The starting design was a 74-residue minibinder that laid two helices against a mostly helical patch of ferritin from Bacteroidota. Every effect on binding described here came from calculation rather than experiment, as did the structures.

Target sequence: MLKQKIQKILNDQVNKEYYSSNLYLSMASWAENKGLEGVANWLYAQVEEERMHMLKFLKFINERGGKAIVPAIKQPPMEFKDVYNLFDEVLKHEEYITASINEIVAECFKEKDFSTHNWVQFFVTEQIEEESSVRQIIDKLNLLGKEKNNLYLFDKDIMSLRTTGATTNQ

Starting binder sequence: DDIENMTPEERAAELKEDEEALKDQLAYYKKVQRKYRKAVKAGDERLAAYYKKQLKGMRKFIKEIRKLIAELKQ

The two are predicted to dock like this:
């Protein structure tokens, strides 16, 4: 049975992961409006991954005798300056999620909840790989800052940047 | 020390749980270790540093759970 502090921090994380899914959906909608089909498709894939992460936390809470709460979700941003701003916001958000996962690890260690500590290590690994993937995208976009006409090629190529990072789970 | 206040049944249950957690963490440590070595071989210094930090944290956890297991067996 989950300790009250662990149950609370895990429920907070359900909310954060669900918000991440909605944030990336808002970003995907923006990208479609801008004609960035590849960027939009990359973001739609992120929507589904974050939804899966939310469900993993929700199911884990219930499996361990807690009560998972389906949260109200705040409105994500609907406007972005450009694609560079969008991916900066993606990185900031992923860093925020990484920090929240690390807080769960610290609380599990403090409360001696070793089973939850072990389970959450999957998400520690996922965040490492997600930040790395986003930084690769930002690095490529920074190169384009000198050659504005290459944004079309970036949009065509971005999906190839997913295949290596997304398949590390096994 | 909370162990001194445990019943024999509580101590046995805690020991079993902790031994299972240690076994699972050691298996996962090997998976992350392989990711670390792959990142090093690829020359990805930032990714390698992140996995190295994760592995360090996991070693700290393994040390603490082994200490607790030893205390429960006394």
């Amino acid at each position: 049975m989950l300790k009250q502090k662990i149950q609370k921090i895990l429920n907070d994380q359900v909310n954060k992961e669900y918000y991440s899914s909605n944030l990336y959906l808002s970003m995907a909608s923006w990208a479609e409006n801008k004609g960035l089909e590849g960027v939009a498709n990359w973001l739609y894939a992120q929507v589904e991954e974050e939804r899966m992460h939310m469900l993993k936390f929700l199911k884990f809470i219930n499996e361990r005798g807690g009560k998972a709460i389906v949260p109200a979700i705040k409105q994500p941003p609907m406007e972005f300056k450009d694609v560079y701003n969008l991916f900066d916001e993606v990185l900031k958000h992923e860093e925020y999620i990484t920090a929240s996962i690390n807080e769960i690890v610290a609380e599990c260690f403090k409360e001696k909840d070793f089973s939850t500590h072990n389970w959450v290590q999957f998400f520690v690994t996922e965040q490492i790989e997600e930040e790395s993937s986003v930084r690769q995208i930002i690095d490529k976009l920074n190169l384009l800052g000198k050659e504005k006409n290459n944004l079309y090629l970036f949009d065509k190529d971005i999906m190839s940047l997913r295949t290596t990072g997304a398949t590390t789970n096994q | 020390d909370d162990i001194e206040n445990m019943t024999p049944e509580e101590r046995a249950a805690e020991l079993k749980e902790d031994e299972e957690a240690l076994k699972d963490q050691l298996a996962y440590y090997k998976k992350v270790q392989r990711k670390y070595r792959k990142a090093v071989k690829a020359g990805d210094e930032r990714l390698a540093a992140y996995y190295k930090k994760q592995l360090k944290g996991m070693r700290k956890f393994i040390k603490e759970i082994r200490k607790l297991i030893a205390e429960l067996k006394q």

At one end of the site, the binder's Asp18, Phe61, Ile65 and Leu68 gathered around the target's Phe114. In the middle, its Gln25, Tyr28 and Gln54 made hydrogen bonds to the target's Asn118, Gln121 and Thr125. At the far end, its Tyr50 and Tyr51 covered the target's Ile128, and its Lys35 paired with Glu129. Throughout, residues numbered above 100 are the target's, and the rest are the binder's.

## Candidate 1: Gln25Arg

Gln25, on the first helix, lay against the target's Asn118 and hydrogen-bonded to it. For the Gln25Arg variant, the interface was predicted to bind about as well as before, so the starting sequence remained the working design.

The arginine kept Asn118 and reached His117 and Gln121, while Arg46 gained a salt bridge to Asp139. However, Asp18 left Phe114 and Gln54 lost a hydrogen bond to Gln121, so gains and losses may have cancelled.

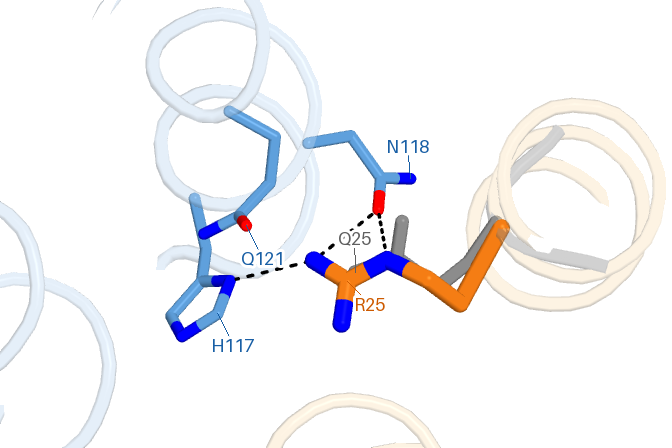
Gln25Arg beside the target's His117, Asn118 and Gln121, with the old side chain gray, the new one orange and target residues blue. Only one of the repeated predictions is pictured each time, with dashes for its possible hydrogen bonds; the text goes by what most predictions agree on, which may be fewer bonds.

## Candidate 2: Arg46Gly

Arg46, on the second helix, rested against the target's Arg135, bringing two positive charges close together. In the Arg46Gly variant, the binder's predicted hold was far weaker, and the change was dropped.

The variant could not be placed reliably on the target. Glycine removed the like-charge pairing, but it also removed the packing and is a poor helix former, and those costs probably dominated.

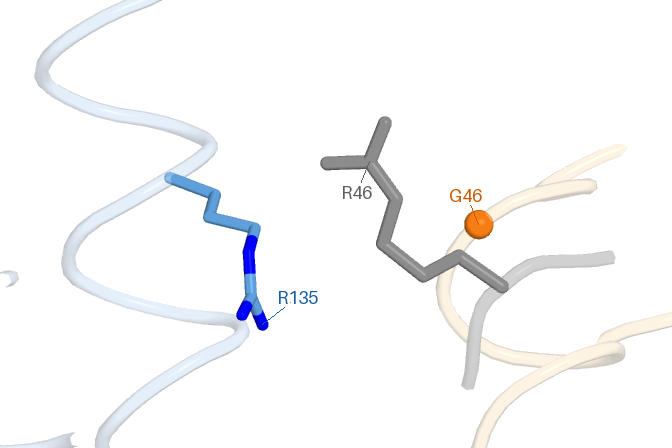
Arg46Gly with the target's Arg135.

## Candidate 3: Glu64Tyr

Glu64, on the second helix, leaned against the target's Phe109. The computed effect of Glu64Tyr on binding was strongly negative, and glutamate stayed.

No dependable binding arrangement emerged. An aromatic ring can suit a neighboring phenylalanine, but this one may have been too bulky, or the negative charge may have been useful near the target's Lys112.

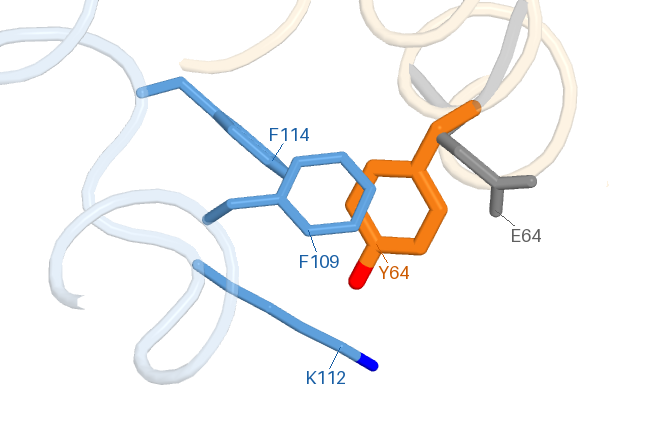
Glu64Tyr laid onto the earlier design's pose, with the target's Phe109, Lys112 and Phe114.

## Candidate 4: Asp24Asn, Lys35Phe and Lys60Ser

On the first helix, Asp24 only grazed the target's Asn118, while Lys35 lay against Thr125 and formed a salt bridge with Glu129. On the second, Lys60 touched Phe109. With all three replaced, the interface was predicted to bind far worse, and none of the changes was kept.

The binder's position became uncertain. Losing the Lys35 salt bridge was a plausible cause, but its cost could not be separated from that of the other changes.

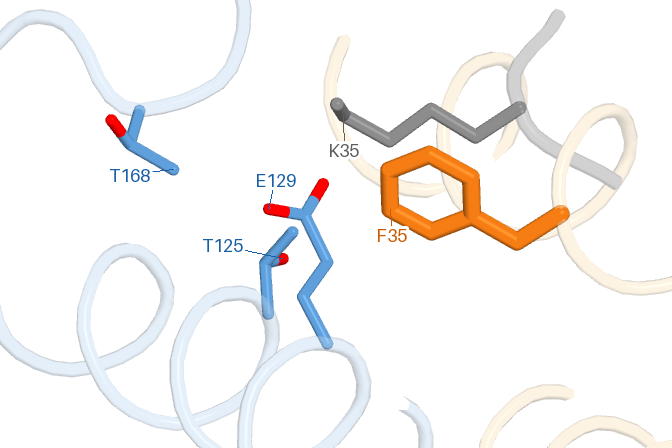
Lys35Phe with the target's Thr125, Glu129 and Thr168.

## Candidate 5: Tyr51Asn

Tyr51, on the second helix, covered the target's Ile128 and Glu129 and hydrogen-bonded to the latter. In the Tyr51Asn variant, the modelled hold was much weaker, so tyrosine was retained.

There was no trustworthy complex to inspect. Tyrosine offers both a broad ring for nonpolar contact and a hydroxyl for a carboxylate, and asparagine was probably too short and polar to fill both roles.

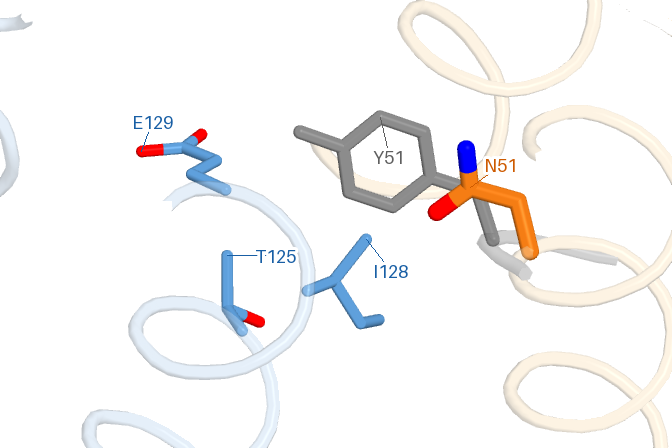
Tyr51Asn with the target's Thr125, Ile128 and Glu129.

## Candidate 6: Gly57Glu

Gly57 sat midway along the second helix, without any lasting contact to the target. The predicted effect of Gly57Glu was strongly positive, and this became the working design.

The glutamate made no persistent contact either. Arg46 gained a salt bridge to Asp139, but that had also appeared with Gln25Arg without a net benefit, so the contacts did not explain the result. More likely, replacing a flexible glycine steadied the helix that carried much of the interface.

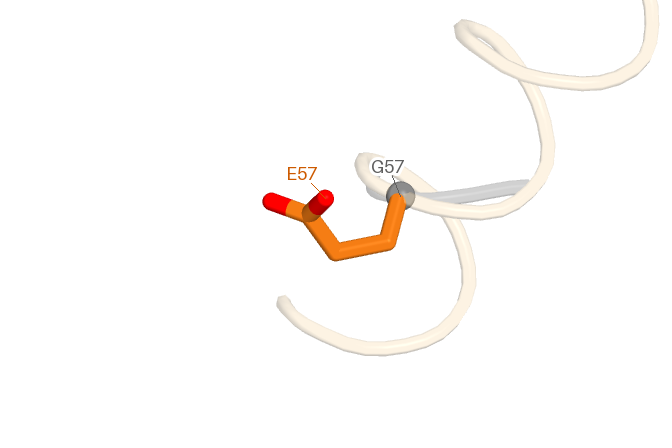
Gly57Glu, with no target residue near enough to be drawn.

## Candidate 7: Tyr28Phe

Tyr28, on the first helix, rested on the target's Gln121 and hydrogen-bonded to Thr125. For the Tyr28Phe variant, the interface was predicted to bind worse, and the change was set aside.

The ring still met Gln121 and now touched Phe122, but the bond to Thr125 went with the hydroxyl, and Arg46 came away from Arg135. The extra nonpolar contact apparently did not repay those losses.

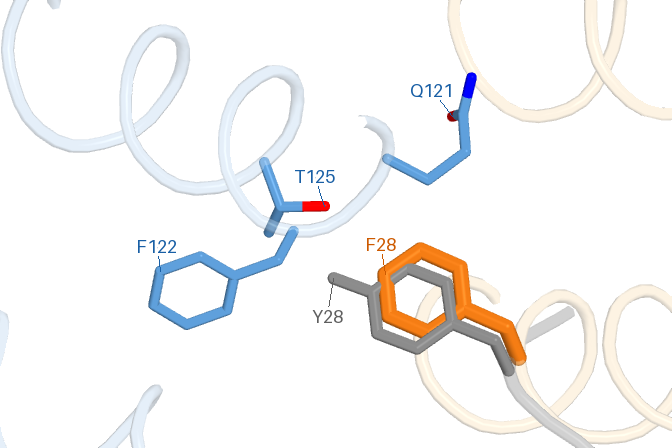
Tyr28Phe with the target's Gln121, Phe122 and Thr125.

## Candidate 8: Met58Phe

Met58, on the second helix, just brushed the target's Gln121. In the Met58Phe variant, the computed hold was essentially unchanged, and the working design kept methionine.

The ring settled against His117 and Gln121, Phe61 reached Val105, and Gln25 bonded to the backbone of Phe114. Meanwhile Asp18 lost Phe114, and Ala21 lost its backbone hydrogen bond to Asn118. The bulk seemed to redistribute contacts without improving the fit.

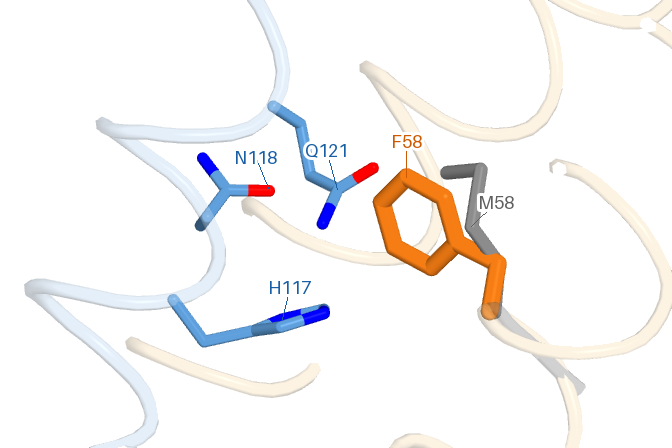
Met58Phe with the target's His117, Asn118 and Gln121.

## Candidate 9: Phe61Asn

Phe61, on the second helix, nestled among the target's Cys108, Phe109, Phe114 and His117. The predicted effect of Phe61Asn was severely negative, and phenylalanine stayed.

The variant found no convincing placement. A small amide would leave this largely nonpolar hollow underfilled and be costly to bury, which suggested that the ring served as an anchor.

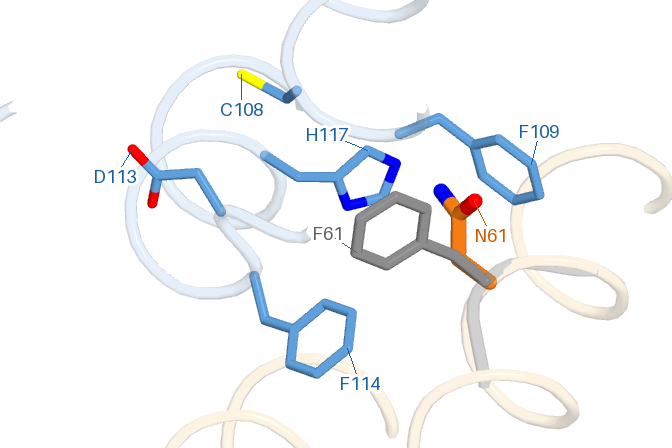
Phe61Asn laid onto the earlier design's pose, with the target's Cys108, Phe109, Asp113, Phe114 and His117.

## Candidate 10: Leu68Phe

Leu68, toward the end of the second helix, touched the target's Phe114. For the Leu68Phe variant, the interface was predicted to bind better, and the change joined the working design.

The phenylalanine kept Phe114 and extended to Lys112, although Asp1 lost a salt bridge to that lysine. The broader ring probably covered more of the aromatic neighbor and the lysine's hydrocarbon stem, outweighing an exposed ion pair.

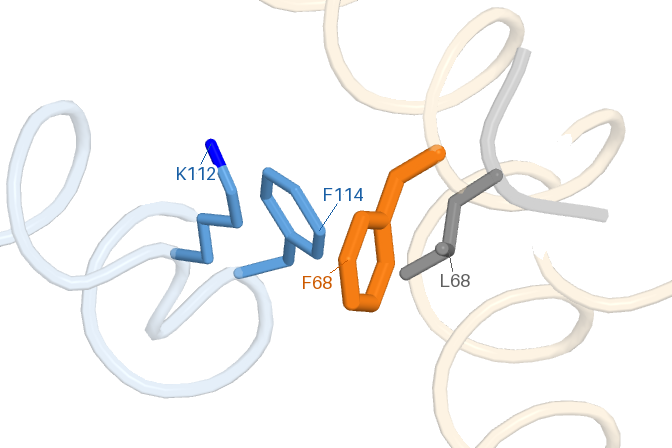
Leu68Phe with the target's Lys112 and Phe114.

## Candidate 11: Gln25Asn, Gln54His and Ile65Glu

In the working design, Gln25 lay against the target's Asn118 and hydrogen-bonded to His117. On the second helix, Gln54 bonded to Gln121 and Thr125 while touching Val124 and Ile128, and Ile65 met Phe114. With these three changes, the predicted hold was far weaker, and all were discarded.

Asn25 lost the bond to His117, His54 lost the one to Thr125, and Glu65 put a charge against Phe114. Ala21 also traded its backbone bond to Asn118 for contact with Ser115. The broken bond to Thr125 and the charge beside an aromatic ring were both plausible costs, but neither was tested alone.

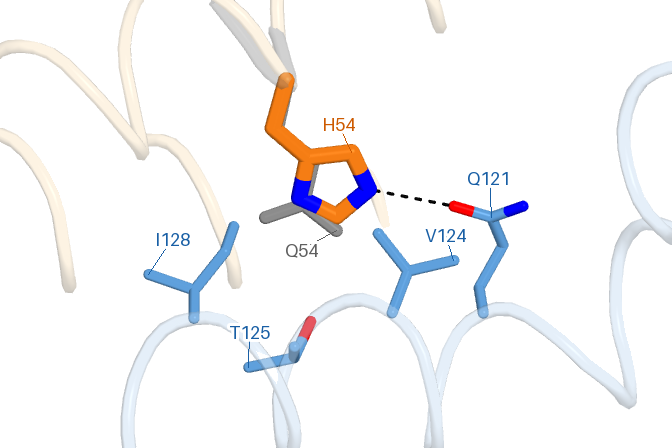
Gln54His with the target's Gln121, Val124, Thr125 and Ile128.

## Candidate 12: Gln25Ser

Gln25 still made its hydrogen bond to the target's His117 and its contact with Asn118. The computed effect of Gln25Ser was positive, and serine was carried forward.

The serine only skimmed Asn118, and Ala21 lost its backbone bond to that residue, so the contacts did not account for the gain. A small side chain may have let the helix settle more comfortably, although the long arginine had been tolerated here earlier.

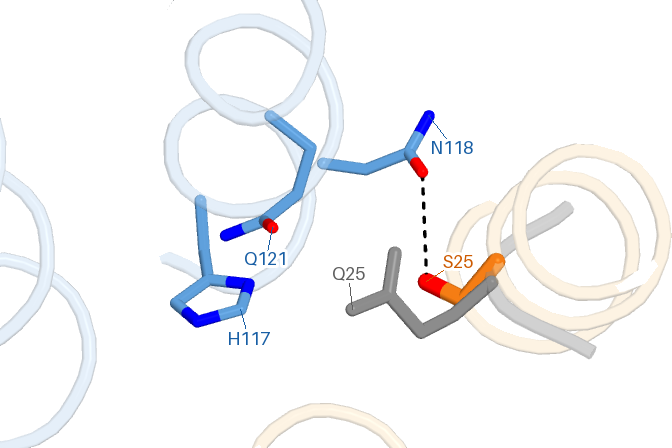
Gln25Ser with the target's His117, Asn118 and Gln121.

## Candidate 13: Tyr51Lys

Tyr51 continued to span the target's Ile128 and Glu129, hydrogen-bonding to the glutamate. For the Tyr51Lys variant, the interface was predicted to bind far worse, leaving the working design as it was.

Lysine formed a salt bridge with Glu129 but gave up the ring's packing. Ala21 regained its bond to Asn118 and Tyr28 bonded to the backbone of Gln121, while Gln54 lost a bond to Gln121. Together with the asparagine result, this suggested that polar or charged groups could not stand in for the ring.

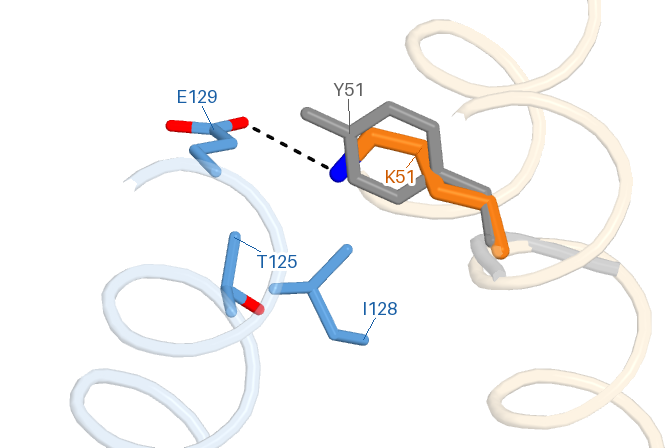
Tyr51Lys with the target's Thr125, Ile128 and Glu129.

## Candidate 14: Glu45Lys, Lys53Asn and Ile65Ala

All three positions lay on the second helix. Glu45 and Lys53 had no consistent contact with the target, whereas Ile65 touched Phe114. In the combined variant, the predicted hold was stronger, and all three changes entered the working design.

Lys45 and Asn53 remained clear of the target, and Ala65 still reached Phe114. On the first helix, Ala21 picked up Ser115, and Ser25 gained a backbone hydrogen bond to Asn118. Less bulk at position 65 may have allowed a closer approach, but no single change could be credited.

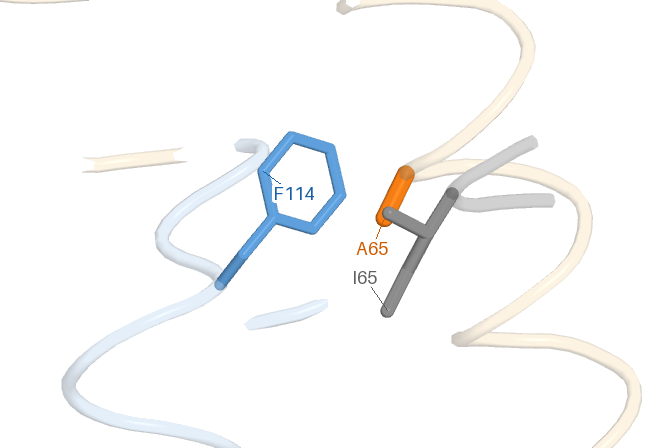
Ile65Ala with the target's Phe114.

## Candidate 15: Gln54Tyr

Gln54 hydrogen-bonded to the target's Thr125 and to both the side chain and backbone of Gln121, while lying against Val124 and Ile128. The modelled effect of Gln54Tyr was strongly negative, so glutamine stayed.

Tyrosine touched all four residues but lost the bonds to Thr125 and the Gln121 backbone. Nearby, Lys35 left Thr125 and Tyr51 lost its packing against Glu129, though Tyr28 gained packing against Thr125 and Glu17 against Ser115. As with histidine earlier, a ring seemed unable to reproduce the bonding of an amide that both donates and accepts.

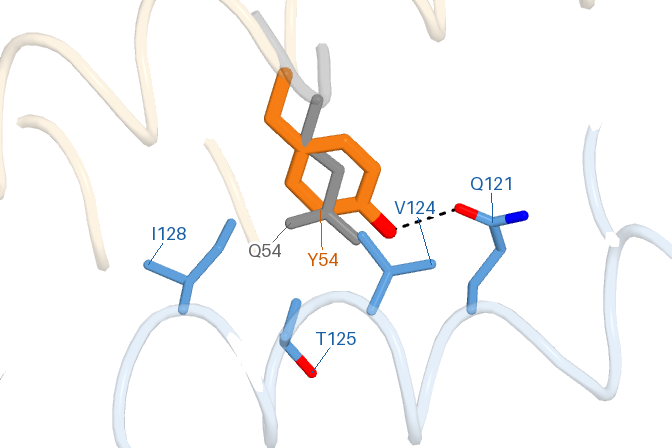
Gln54Tyr with the target's Gln121, Val124, Thr125 and Ile128.

## Candidate 16: Ala21Leu

Ala21, on the first helix, sat against the target's Phe114 and Ser115. For the Ala21Leu variant, the interface was predicted to bind much worse, and alanine was retained.

Leucine kept only Ser115. Asp18 and Ala65 both lost Phe114, and Ser25 lost its backbone bond to Asn118, as though the larger side chain had wedged the surfaces apart.

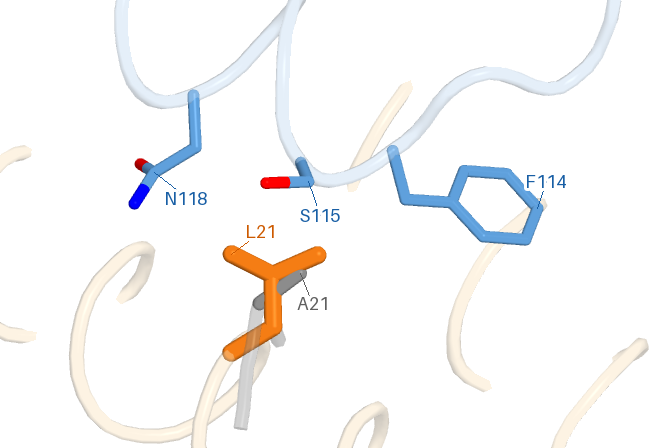
Ala21Leu with the target's Phe114, Ser115 and Asn118.

## The final design and what the target favored

The best design overall was candidate 14, carrying Gln25Ser, Glu45Lys, Lys53Asn, Gly57Glu, Ile65Ala and Leu68Phe. Its interface was modelled with confidence, and it was predicted to bind far better than the start.

Final binder sequence: DDIENMTPEERAAELKEDEEALKDSLAYYKKVQRKYRKAVKAGDKRLAAYYKNQLKEMRKFIKEARKFIAELKQ

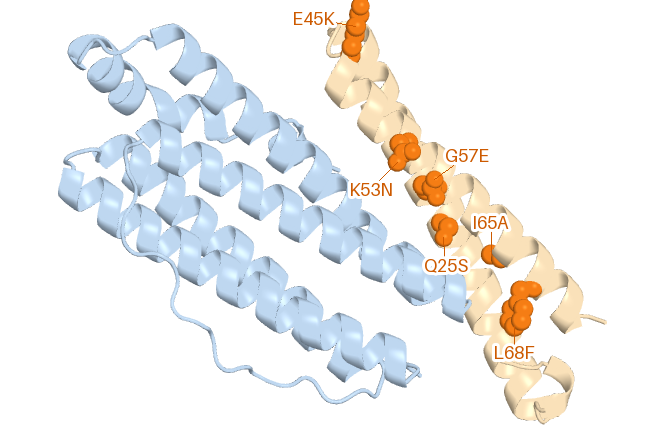
The whole final complex, with the target pale blue, the binder pale orange and side chains that differ from the start as orange spheres.

Around the target's Phe109 and Phe114, the predictions favored phenylalanines at binder positions 61 and 68, with a small alanine at 21. Alanine also fitted at 65, though it was tested only alongside other changes. Glutamate was preferred to tyrosine at 64, where it ended up paired with the target's Lys112.

Along the target's Asn118, Gln121 and Thr125, they favored serine at 25 and the hydrogen bonds of Tyr28 and Gln54. At the far end they favored Tyr51 across Ile128 and Glu129, and retaining Arg46 despite the neighboring Arg135. Lys35 kept its salt bridge to Glu129, but its value was never isolated.

The predictions argued against glycine in the second helix, bulk at 21, a ring at 54, and trading the aromatic anchors at 51 and 61 for polar side chains. Added contacts helped only sometimes, and a likely steadier helix mattered even where it did not touch the target.